The target is the PH domain of human Pleckstrin homology domain-containing family F member 2.

Target sequence: VLIGEGVLTKLCRKKPKARQFFLFNDILVYGNIVIQKKKYNKQHIIPLENVTIDSIKDEGDLRNGWLIKTPTKSFAVYAATATEKSEWMNHINKCVT

Starting minibinder sequence: SRARIRREFRRLLIPILRAGIRYLRDIRRNGRKDEYLKDEVDDLVNNADYRYGGGPEERRILNRVNRAIDRIDIRELERMLRRALQ

Here is the predicted structure of the unmutated complex.
């Protein structure tokens, strides 16, 4: 079941990039924004099992961020507003509990 | 213990090296940097760096990986993978 979707800034080894995210009850999906949405093999799928998140302090232009941690992958994402950050984190926390 | 940390880091390192080799081979074949393959490598490396990057041995290895990726040095990643699989 789709819980929410939106664009977040993802930090790619010190280079911020915009990515489209989709949160379902059991997976988190992300990929390129302007690519053809029909290319499912071009999107990353993260099972929410064993996912944890931690808030990140605002630093310069990187604001409203949190760290997504999985057993194999980890990365920071940043929302446009503090409200959006809180909503994303609350929804993710509900799915992983 | 150092032995446990080395084993756990090796388990993270092998997928990094495989993803890196695939990413670099794709660059050589297609002449451009595929963002999907790059994300795979970046996200795996970032996790290993987060979990083990504070160790000097692990830091040196991750630095070698990053340099090899930056230089598109497929042979270096292949050497590292062969050693990690021993």
């Amino acid at each position: 079941v789709l819980i929410g979707e939106g664009v977040l800034t993802k930090l790619c080894r010190k280079k911020p990039k915009a990515r489209q995210f989709f949160l379902f009850n059991d997976i988190l999906v992300y990929g390129n924004i302007v690519i053809q949405k029909k290319k499912y093999n071009k999107q990353h799928i993260i099972p929410l099992e064993n996912v944890t998140i931690d808030s990140i302090k605002d630093e310069g232009d990187l604001r409203n961020g949190w760290l997504i941690k999985t057993p194999t992958k980890s990365f920071a994402v940043y929302a446009a507003t503090a409200t959006e950050k809180s909503e994303w984190m609350n929804h993710i926390n509900k799915c992983v509990t | 213990s150092r032995a446990r940390i080395r084993r756990e880091f090796r388990r993270l390192l092998i997928p990094i090296l495989r993803a890196g080799i695939r990413y670099l081979r794709d660059i050589r074949r297609n002449g451009r940097k595929d963002e999907y393959l790059k994300d795979e490598v970046d996200d795996l490396v970032n996790n290993a760096d987060y979990r083990y990057g504070g160790g000097p041995e692990e830091r040196r290895i991750l630095n070698r990986v990053n340099r090899a990726i930056d230089r598109i040095d497929i042979r270096e990643l292949e050497r590292m993978l062969r050693r990690a699989l021993q």

All structures and effects on binding described here were predicted by computation, and none was measured.

## Design 1: D34F and V45E

Swapping D34F and V45E into the starting binder was predicted to weaken binding greatly. The binder's D34 lay in a loop with no stable target contact, while V45, on its second helix, only grazed the target's R13. A glutamate near an arginine might seem a natural match, but the model could not place this variant with confidence. The old contacts did not explain the loss, and the starting sequence remained the parent.

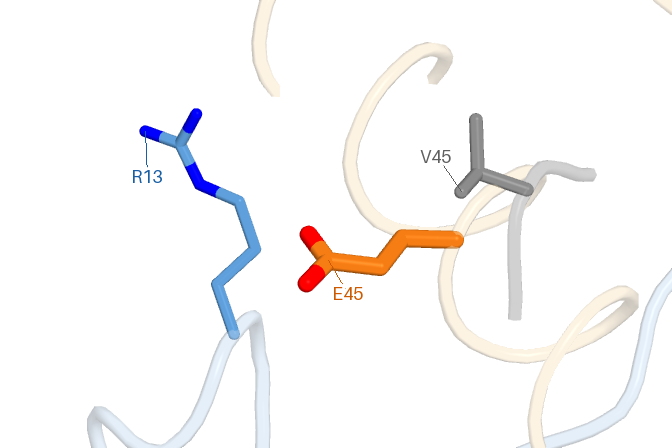
V45E beside the target's R13, with the old side chain in gray, the new one in orange and the target in blue. Each close-up shows one of several predicted models, with close polar atoms joined by dashes; some don't hold up in repeat predictions, and the text doesn't count them.

## Design 2: K38E, N66E and I74P

With K38E, N66E and I74P, the binder came out ahead in the prediction. Its K38, on the second helix, had put a positive charge near the target's positive R13, whereas E38 formed a salt bridge with the target's K17. On the binder's third helix, N66 had hydrogen-bonded to R13, and E66 made a salt bridge with it. Position 74, on the fourth helix, had no lasting target contact as either isoleucine or proline.

A better charge match to this basic patch was the likely explanation, although no single swap could be credited. All three were carried into the new parent sequence.

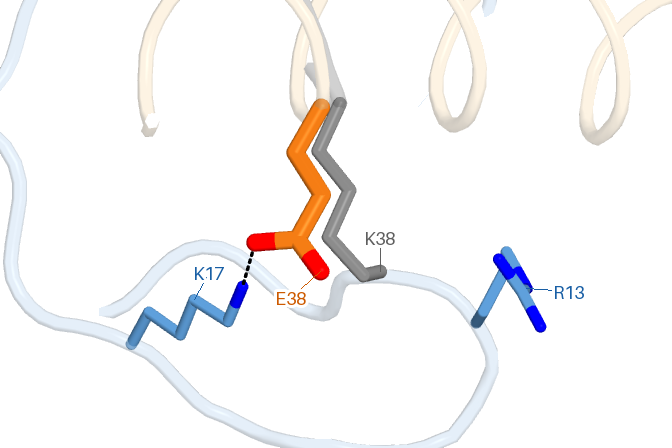
K38E with the target's R13 and K17.

## Design 3: Y36F, E38S and N47P

The combination of Y36F, E38S and N47P was expected to reduce affinity sharply. In the parent's second helix, Y36 rested against the target's K42, Q43 and H44, and E38 paired with its K17. The binder's N47 lay along target residues T72 to S74, hydrogen-bonding to S74 and to the backbone of P71 and T72.

No reliable complex emerged for the variant. Proline was a plausible culprit, since it lacks asparagine's side-chain amide and tends to distort a helix, but serine also removed the charge that had faced K17. The parent was kept.

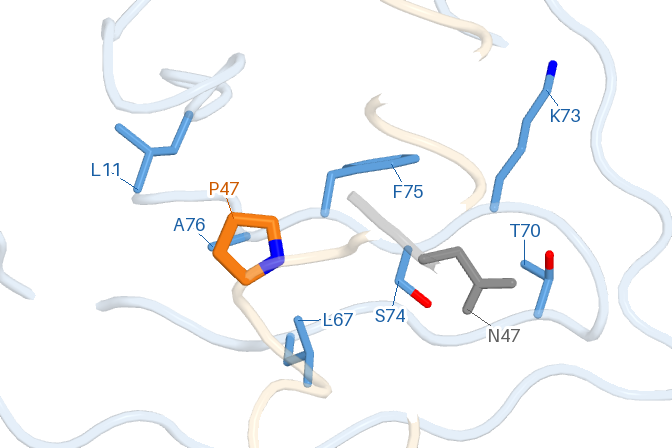
N47P laid onto the parent's pose, near target residues including T70, K73, S74 and F75.

## Design 4: Y36T, E40L and N47Q

Y36T, E40L and N47Q together made the binder far less likely to bind, by the model, and were discarded. The parent's E40, also on the second helix, lay against the target's H44, hydrogen-bonded to it and formed a salt bridge with the target's K73. Leucine could supply neither polar interaction. Threonine offered less packing surface than the binder's Y36, and glutamine held the amide of position 47 farther from the helix. With no trustworthy model of the complex, these possible costs could not be separated.

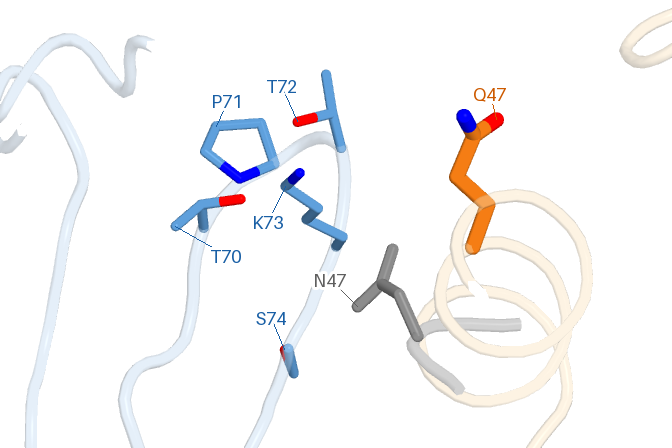
N47Q with the target's T70, P71, T72, K73 and S74.

## Design 5: L44S

The single swap L44S was predicted to strengthen binding. The binder's L44, on the second helix, had packed against the target's T72 and K73, and the smaller serine hardly reached them. The contacts alone therefore did not account for the gain. One possibility was that a small polar side chain suited this polar loop better than a bulky hydrophobic one. S44 joined the parent sequence.

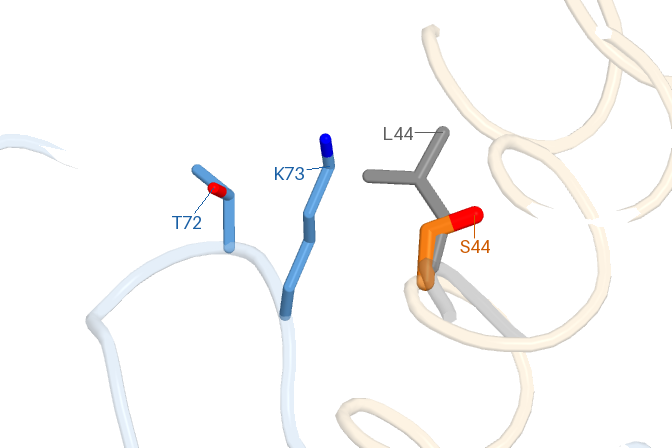
L44S with the target's T72 and K73.

## Design 6: P15I and Y50I

The modelled interface improved with P15I and Y50I. The binder's P15, on the first helix, had made no consistent target contact, but I15 settled against the target's T72. On the second helix, Y50 had touched the target's L67 and K69, while I50 kept only L67, a suitable partner for an aliphatic side chain. Elsewhere, the binder's D39 gained a hydrogen bond to the target's H44, and its R51 came close to the like-charged target K69.

Removing a helical proline and adding a packing contact may have helped, though the swaps were not tested apart. Both were carried forward.

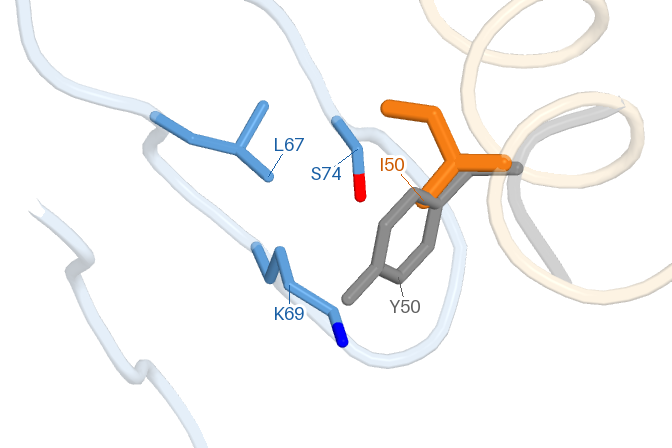
Y50I with the target's L67, K69 and S74.

## Design 7: I50L and E66Q

I50L and E66Q left predicted affinity about the same. The binder's L50 reached the target's K69 as well as L67, and its R51 no longer sat near K69. Meanwhile, Q66 only brushed the target's R13, giving up the packing and salt bridge of E66. Either these changes offset each other, or neither position was very demanding. The parent retained I50 and E66.

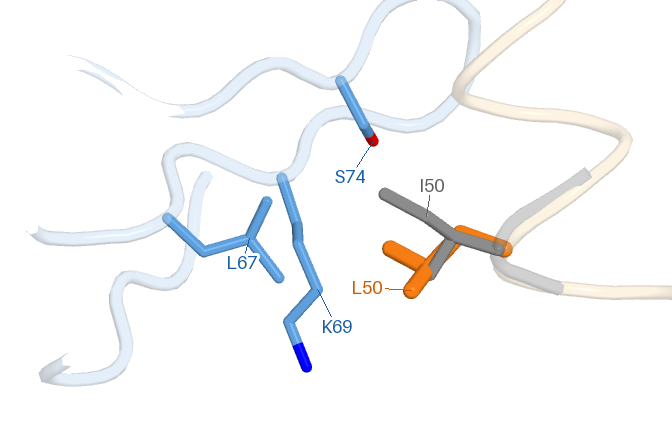
I50L with the target's L67, K69 and S74.

## Design 8: E40D

Shortening an acidic side chain with E40D made no clear difference to the prediction. The binder's D40 still lay against the target's H44 and paired with its K73. Hydrogen bonds to H44 from binder positions 39 and 40 disappeared, while a backbone hydrogen bond appeared between the binder's Y36 and H44. This suggested that, with the negative charge preserved, the site could tolerate some rearrangement. The parent kept E40.

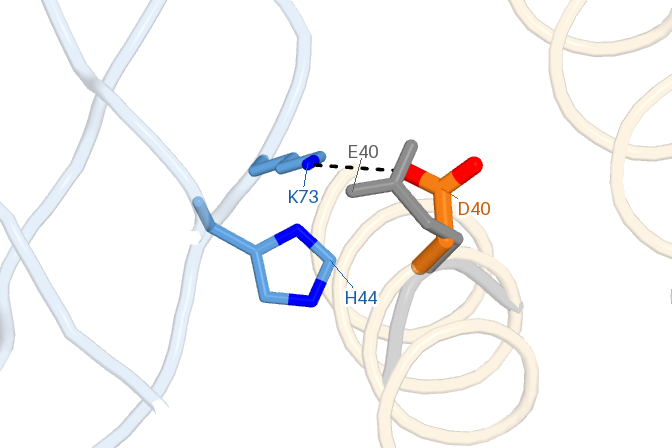
E40D with the target's H44 and K73.

## Design 9: Y36K and R51Q

The design carrying Y36K and R51Q fell behind in the prediction. The binder's K36 still touched the target's K42 and H44 and gained a hydrogen bond to the backbone of N41, but it lost the contact with Q43. At the far end of the second helix, Q51 only skimmed the target's T70 and P71. That relieved the close approach of like charges between the binder's R51 and the target's K69, but also removed arginine's hydrogen bond to the target's T70 backbone.

Losing that bond, or trading an aromatic ring for a positive charge on a basic surface, could have explained the decline. Neither swap was kept.

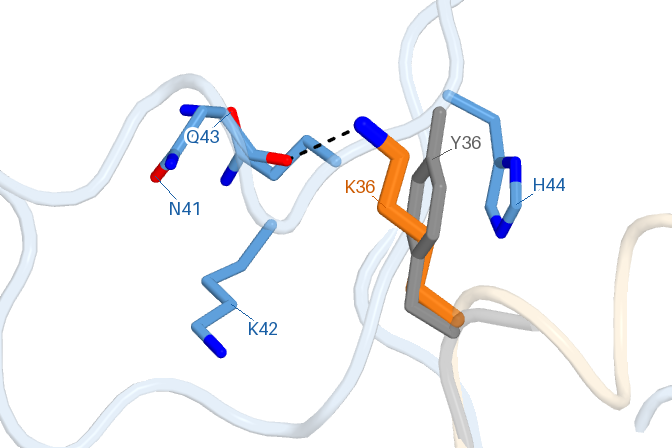
Y36K with the target's N41, K42, Q43 and H44.

## Design 10: D39Q

On its own, D39Q was expected to reduce affinity. The binder's D39, on the second helix, had formed salt bridges with K10 and R19 in the target's strands and a hydrogen bond with its H44. Glutamine hydrogen-bonded to K10 and R19 and lay against R19 and H44, but its hydrogen bonding did not extend to H44. The binder's Y36 also lost touch with the target's Q43. A neutral amide apparently could not replace a carboxylate between these positive side chains, and D39 stayed.

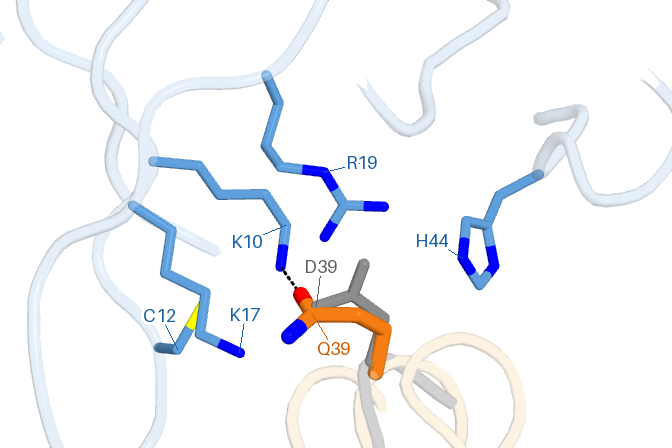
D39Q among target residues including K10, R19 and H44.

## Design 11: Y36F

Predicted binding was essentially unchanged by Y36F. The binder's F36 rested against the target's K42, Q43 and H44 just as tyrosine had, so the hydroxyl appeared dispensable. By implication, this swap was an unlikely cause of the large predicted loss in design 3. The parent retained Y36.

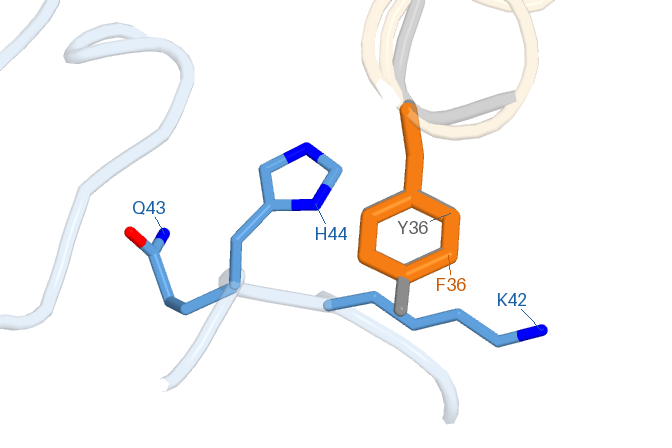
Y36F with the target's K42, Q43 and H44.

## Design 12: K33E, N46H and D70V

With K33E, N46H and D70V, the binder came out about level with the parent in the prediction. Its loop residue K33 had made no regular target contact, whereas E33 paired with the target's K14. On the second helix, H46 preserved asparagine's hydrogen bond to the target's S74 backbone and added packing against S74. On the third helix, V70 abandoned the salt bridges that D70 had made with the target's R13 and K14.

The binder's D42 also gained a hydrogen bond to the target's R13 backbone, and its I50 reached the target's K69. Gains may have balanced losses, and the parent was unchanged.

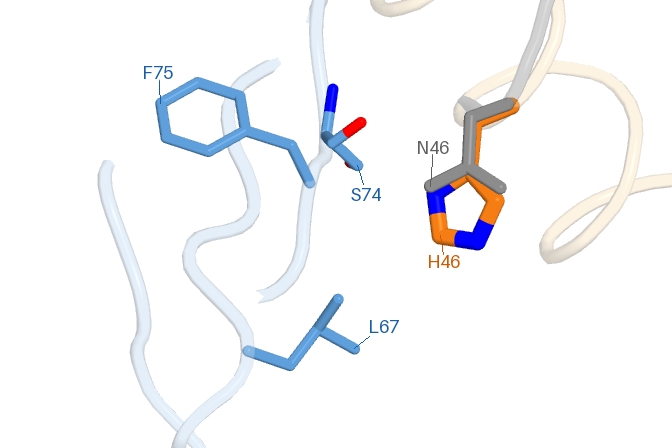
N46H with the target's L67, S74 and F75.

## Design 13: E38K, E40M and I50Y

The modelled interface deteriorated markedly with E38K, E40M and I50Y. The binder's K38 gave up the salt bridge to the target's K17 and again stood near the positive R13. Its M40 scarcely touched the target's H44 and could not pair with K73, while Y50 regained contact with the target's K69 alongside L67.

Hydrogen bonds from the binder's D39 to the target's H44, and from its N47 to the target's T72 backbone, also vanished. The binder's E35 picked up target K17, and its R51 no longer approached target K69, but these changes did not compensate. Stripping acidic groups from a helix facing a basic surface was the likeliest cause, and the swaps were dropped.

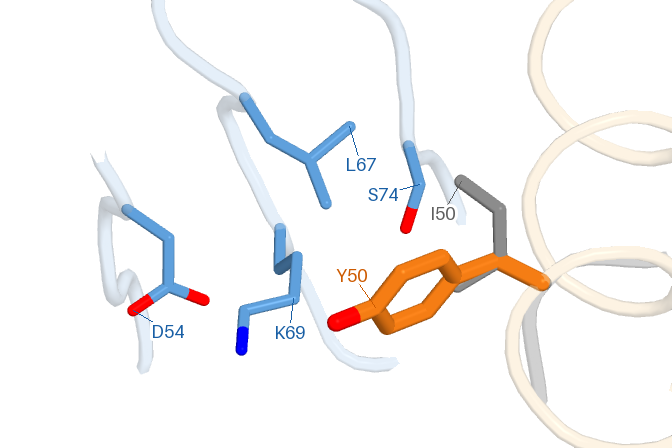
I50Y with the target's D54, L67, K69 and S74.

## Design 14: Y36R, D39E and N47E

A large loss of affinity was predicted for Y36R, D39E and N47E, so the parent stood. The model found no dependable placement for this binder, leaving only inferences from the old contacts. Arginine at binder position 36 would have brought a positive charge toward the target's K42. E39 kept its charge but might have been too long for the space by the target's K10 and R19. Unlike the binder's N47, glutamate could not donate side-chain hydrogen bonds to the target's backbone carbonyls.

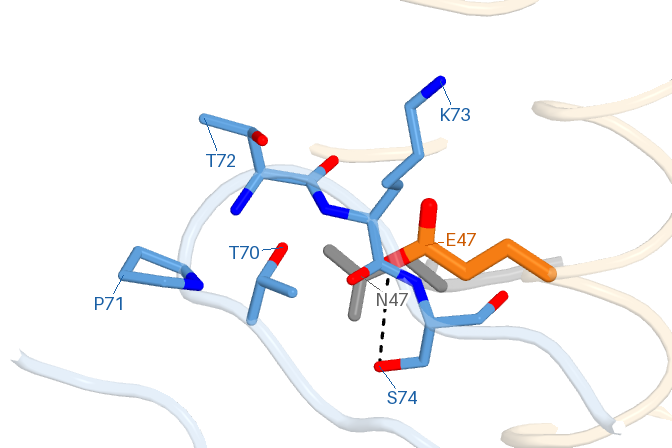
N47E with the target's T70, P71, T72, K73 and S74.

## Design 15: R32Q

R32Q had no appreciable effect on predicted binding. This binder loop position made no sustained target contact with either side chain. Removing a positive charge seemed to offer little when it lay outside the interface, and R32 remained.

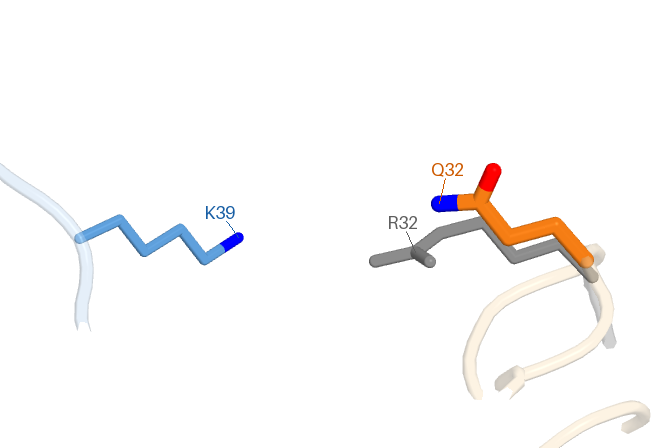
R32Q with the target's K39.

## Design 16: R51Q and D70Y

The binder was less likely to bind, by the model, with R51Q and D70Y. Its Q51 again lost the hydrogen bond to the target's T70 backbone, and its Y70 made no stable contact in place of the salt bridges to the target's R13 and K14. The binder's D42 and N46 gained packing against the target's C12, without making up the difference.

Both designs containing R51Q had fallen behind in the prediction, hinting that arginine's hydrogen bond outweighed its awkward charge, although the swap was never isolated. The parent was retained.

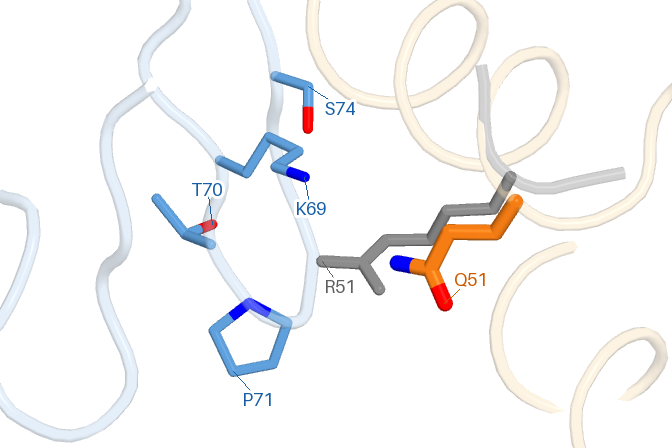
R51Q with the target's K69, T70, P71 and S74.

## Design 17: N47P

By itself, N47P was predicted to weaken binding severely, and it was not kept. The binder could no longer be confidently positioned on the target. Proline removed the amide that had bonded to the target's S74 and to the backbone of P71 and T72, and it probably disturbed the helix as well. This swap alone could have accounted for the outcome of design 3. Glutamine and glutamate at this position had also accompanied large predicted losses, though only alongside other swaps.

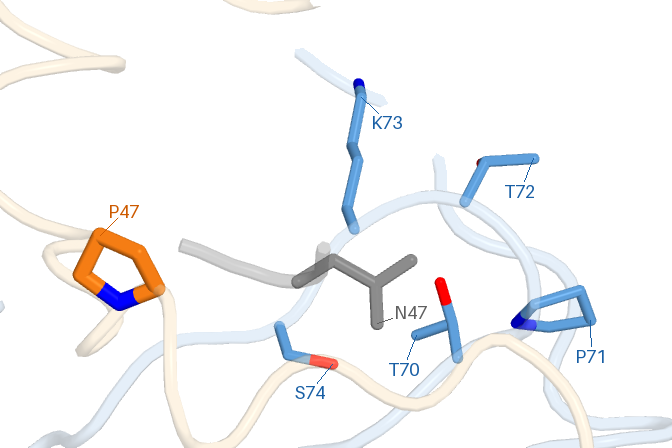
N47P laid onto the parent's pose, with the target's T70, P71, T72, K73 and S74.

## The resulting binder

The best sequence was design 6, which carried P15I, K38E, L44S, Y50I, N66E and I74P. It came out far ahead of the starting binder in the prediction, with a confidently modelled interface.

Final sequence: SRARIRREFRRLLIIILRAGIRYLRDIRRNGRKDEYLEDEVDDSVNNADIRYGGGPEERRILNRVERAIDRIDPRELERMLRRALQ

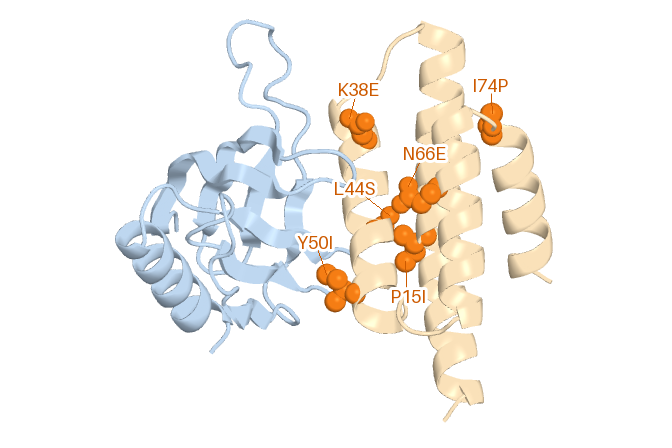
The final complex, with the target in pale blue, the binder in pale orange and the side chains that differ from the start as orange spheres.

## What the target wants

The predictions favored an acidic second helix laid against the target's basic surface. They supported aspartate at binder position 39 for the target's K10 and R19, either acidic residue at 40 for its K73, and glutamate at 38 for its K17. The binder's E35 paired with target R19, D42 with target R13, and D43 with target K10, with D43 also bonding to the target's Y30 and S74 backbone. These three were never varied, so their importance was inferred from contacts alone. Acids at binder positions 66 and 70 complemented the target's R13 and K14 region but appeared more replaceable.

Along the target's stretch from T70 to S74, the model favored asparagine at binder position 47 and, less certainly, arginine at 51, both hydrogen-bonding to the target's backbone. It preferred serine to leucine at 44. Packing came from tyrosine or phenylalanine at binder position 36 against the target's K42 to H44, isoleucine or leucine at 50 against its L67, and isoleucine at 15 against its T72.

The predictions argued against proline at binder position 47 and against neutralizing D39. Evidence from combined swaps also discouraged positive charges at 36 or 38, hydrophobic residues at 40, other replacements of N47, and the pairing of D34F with V45E.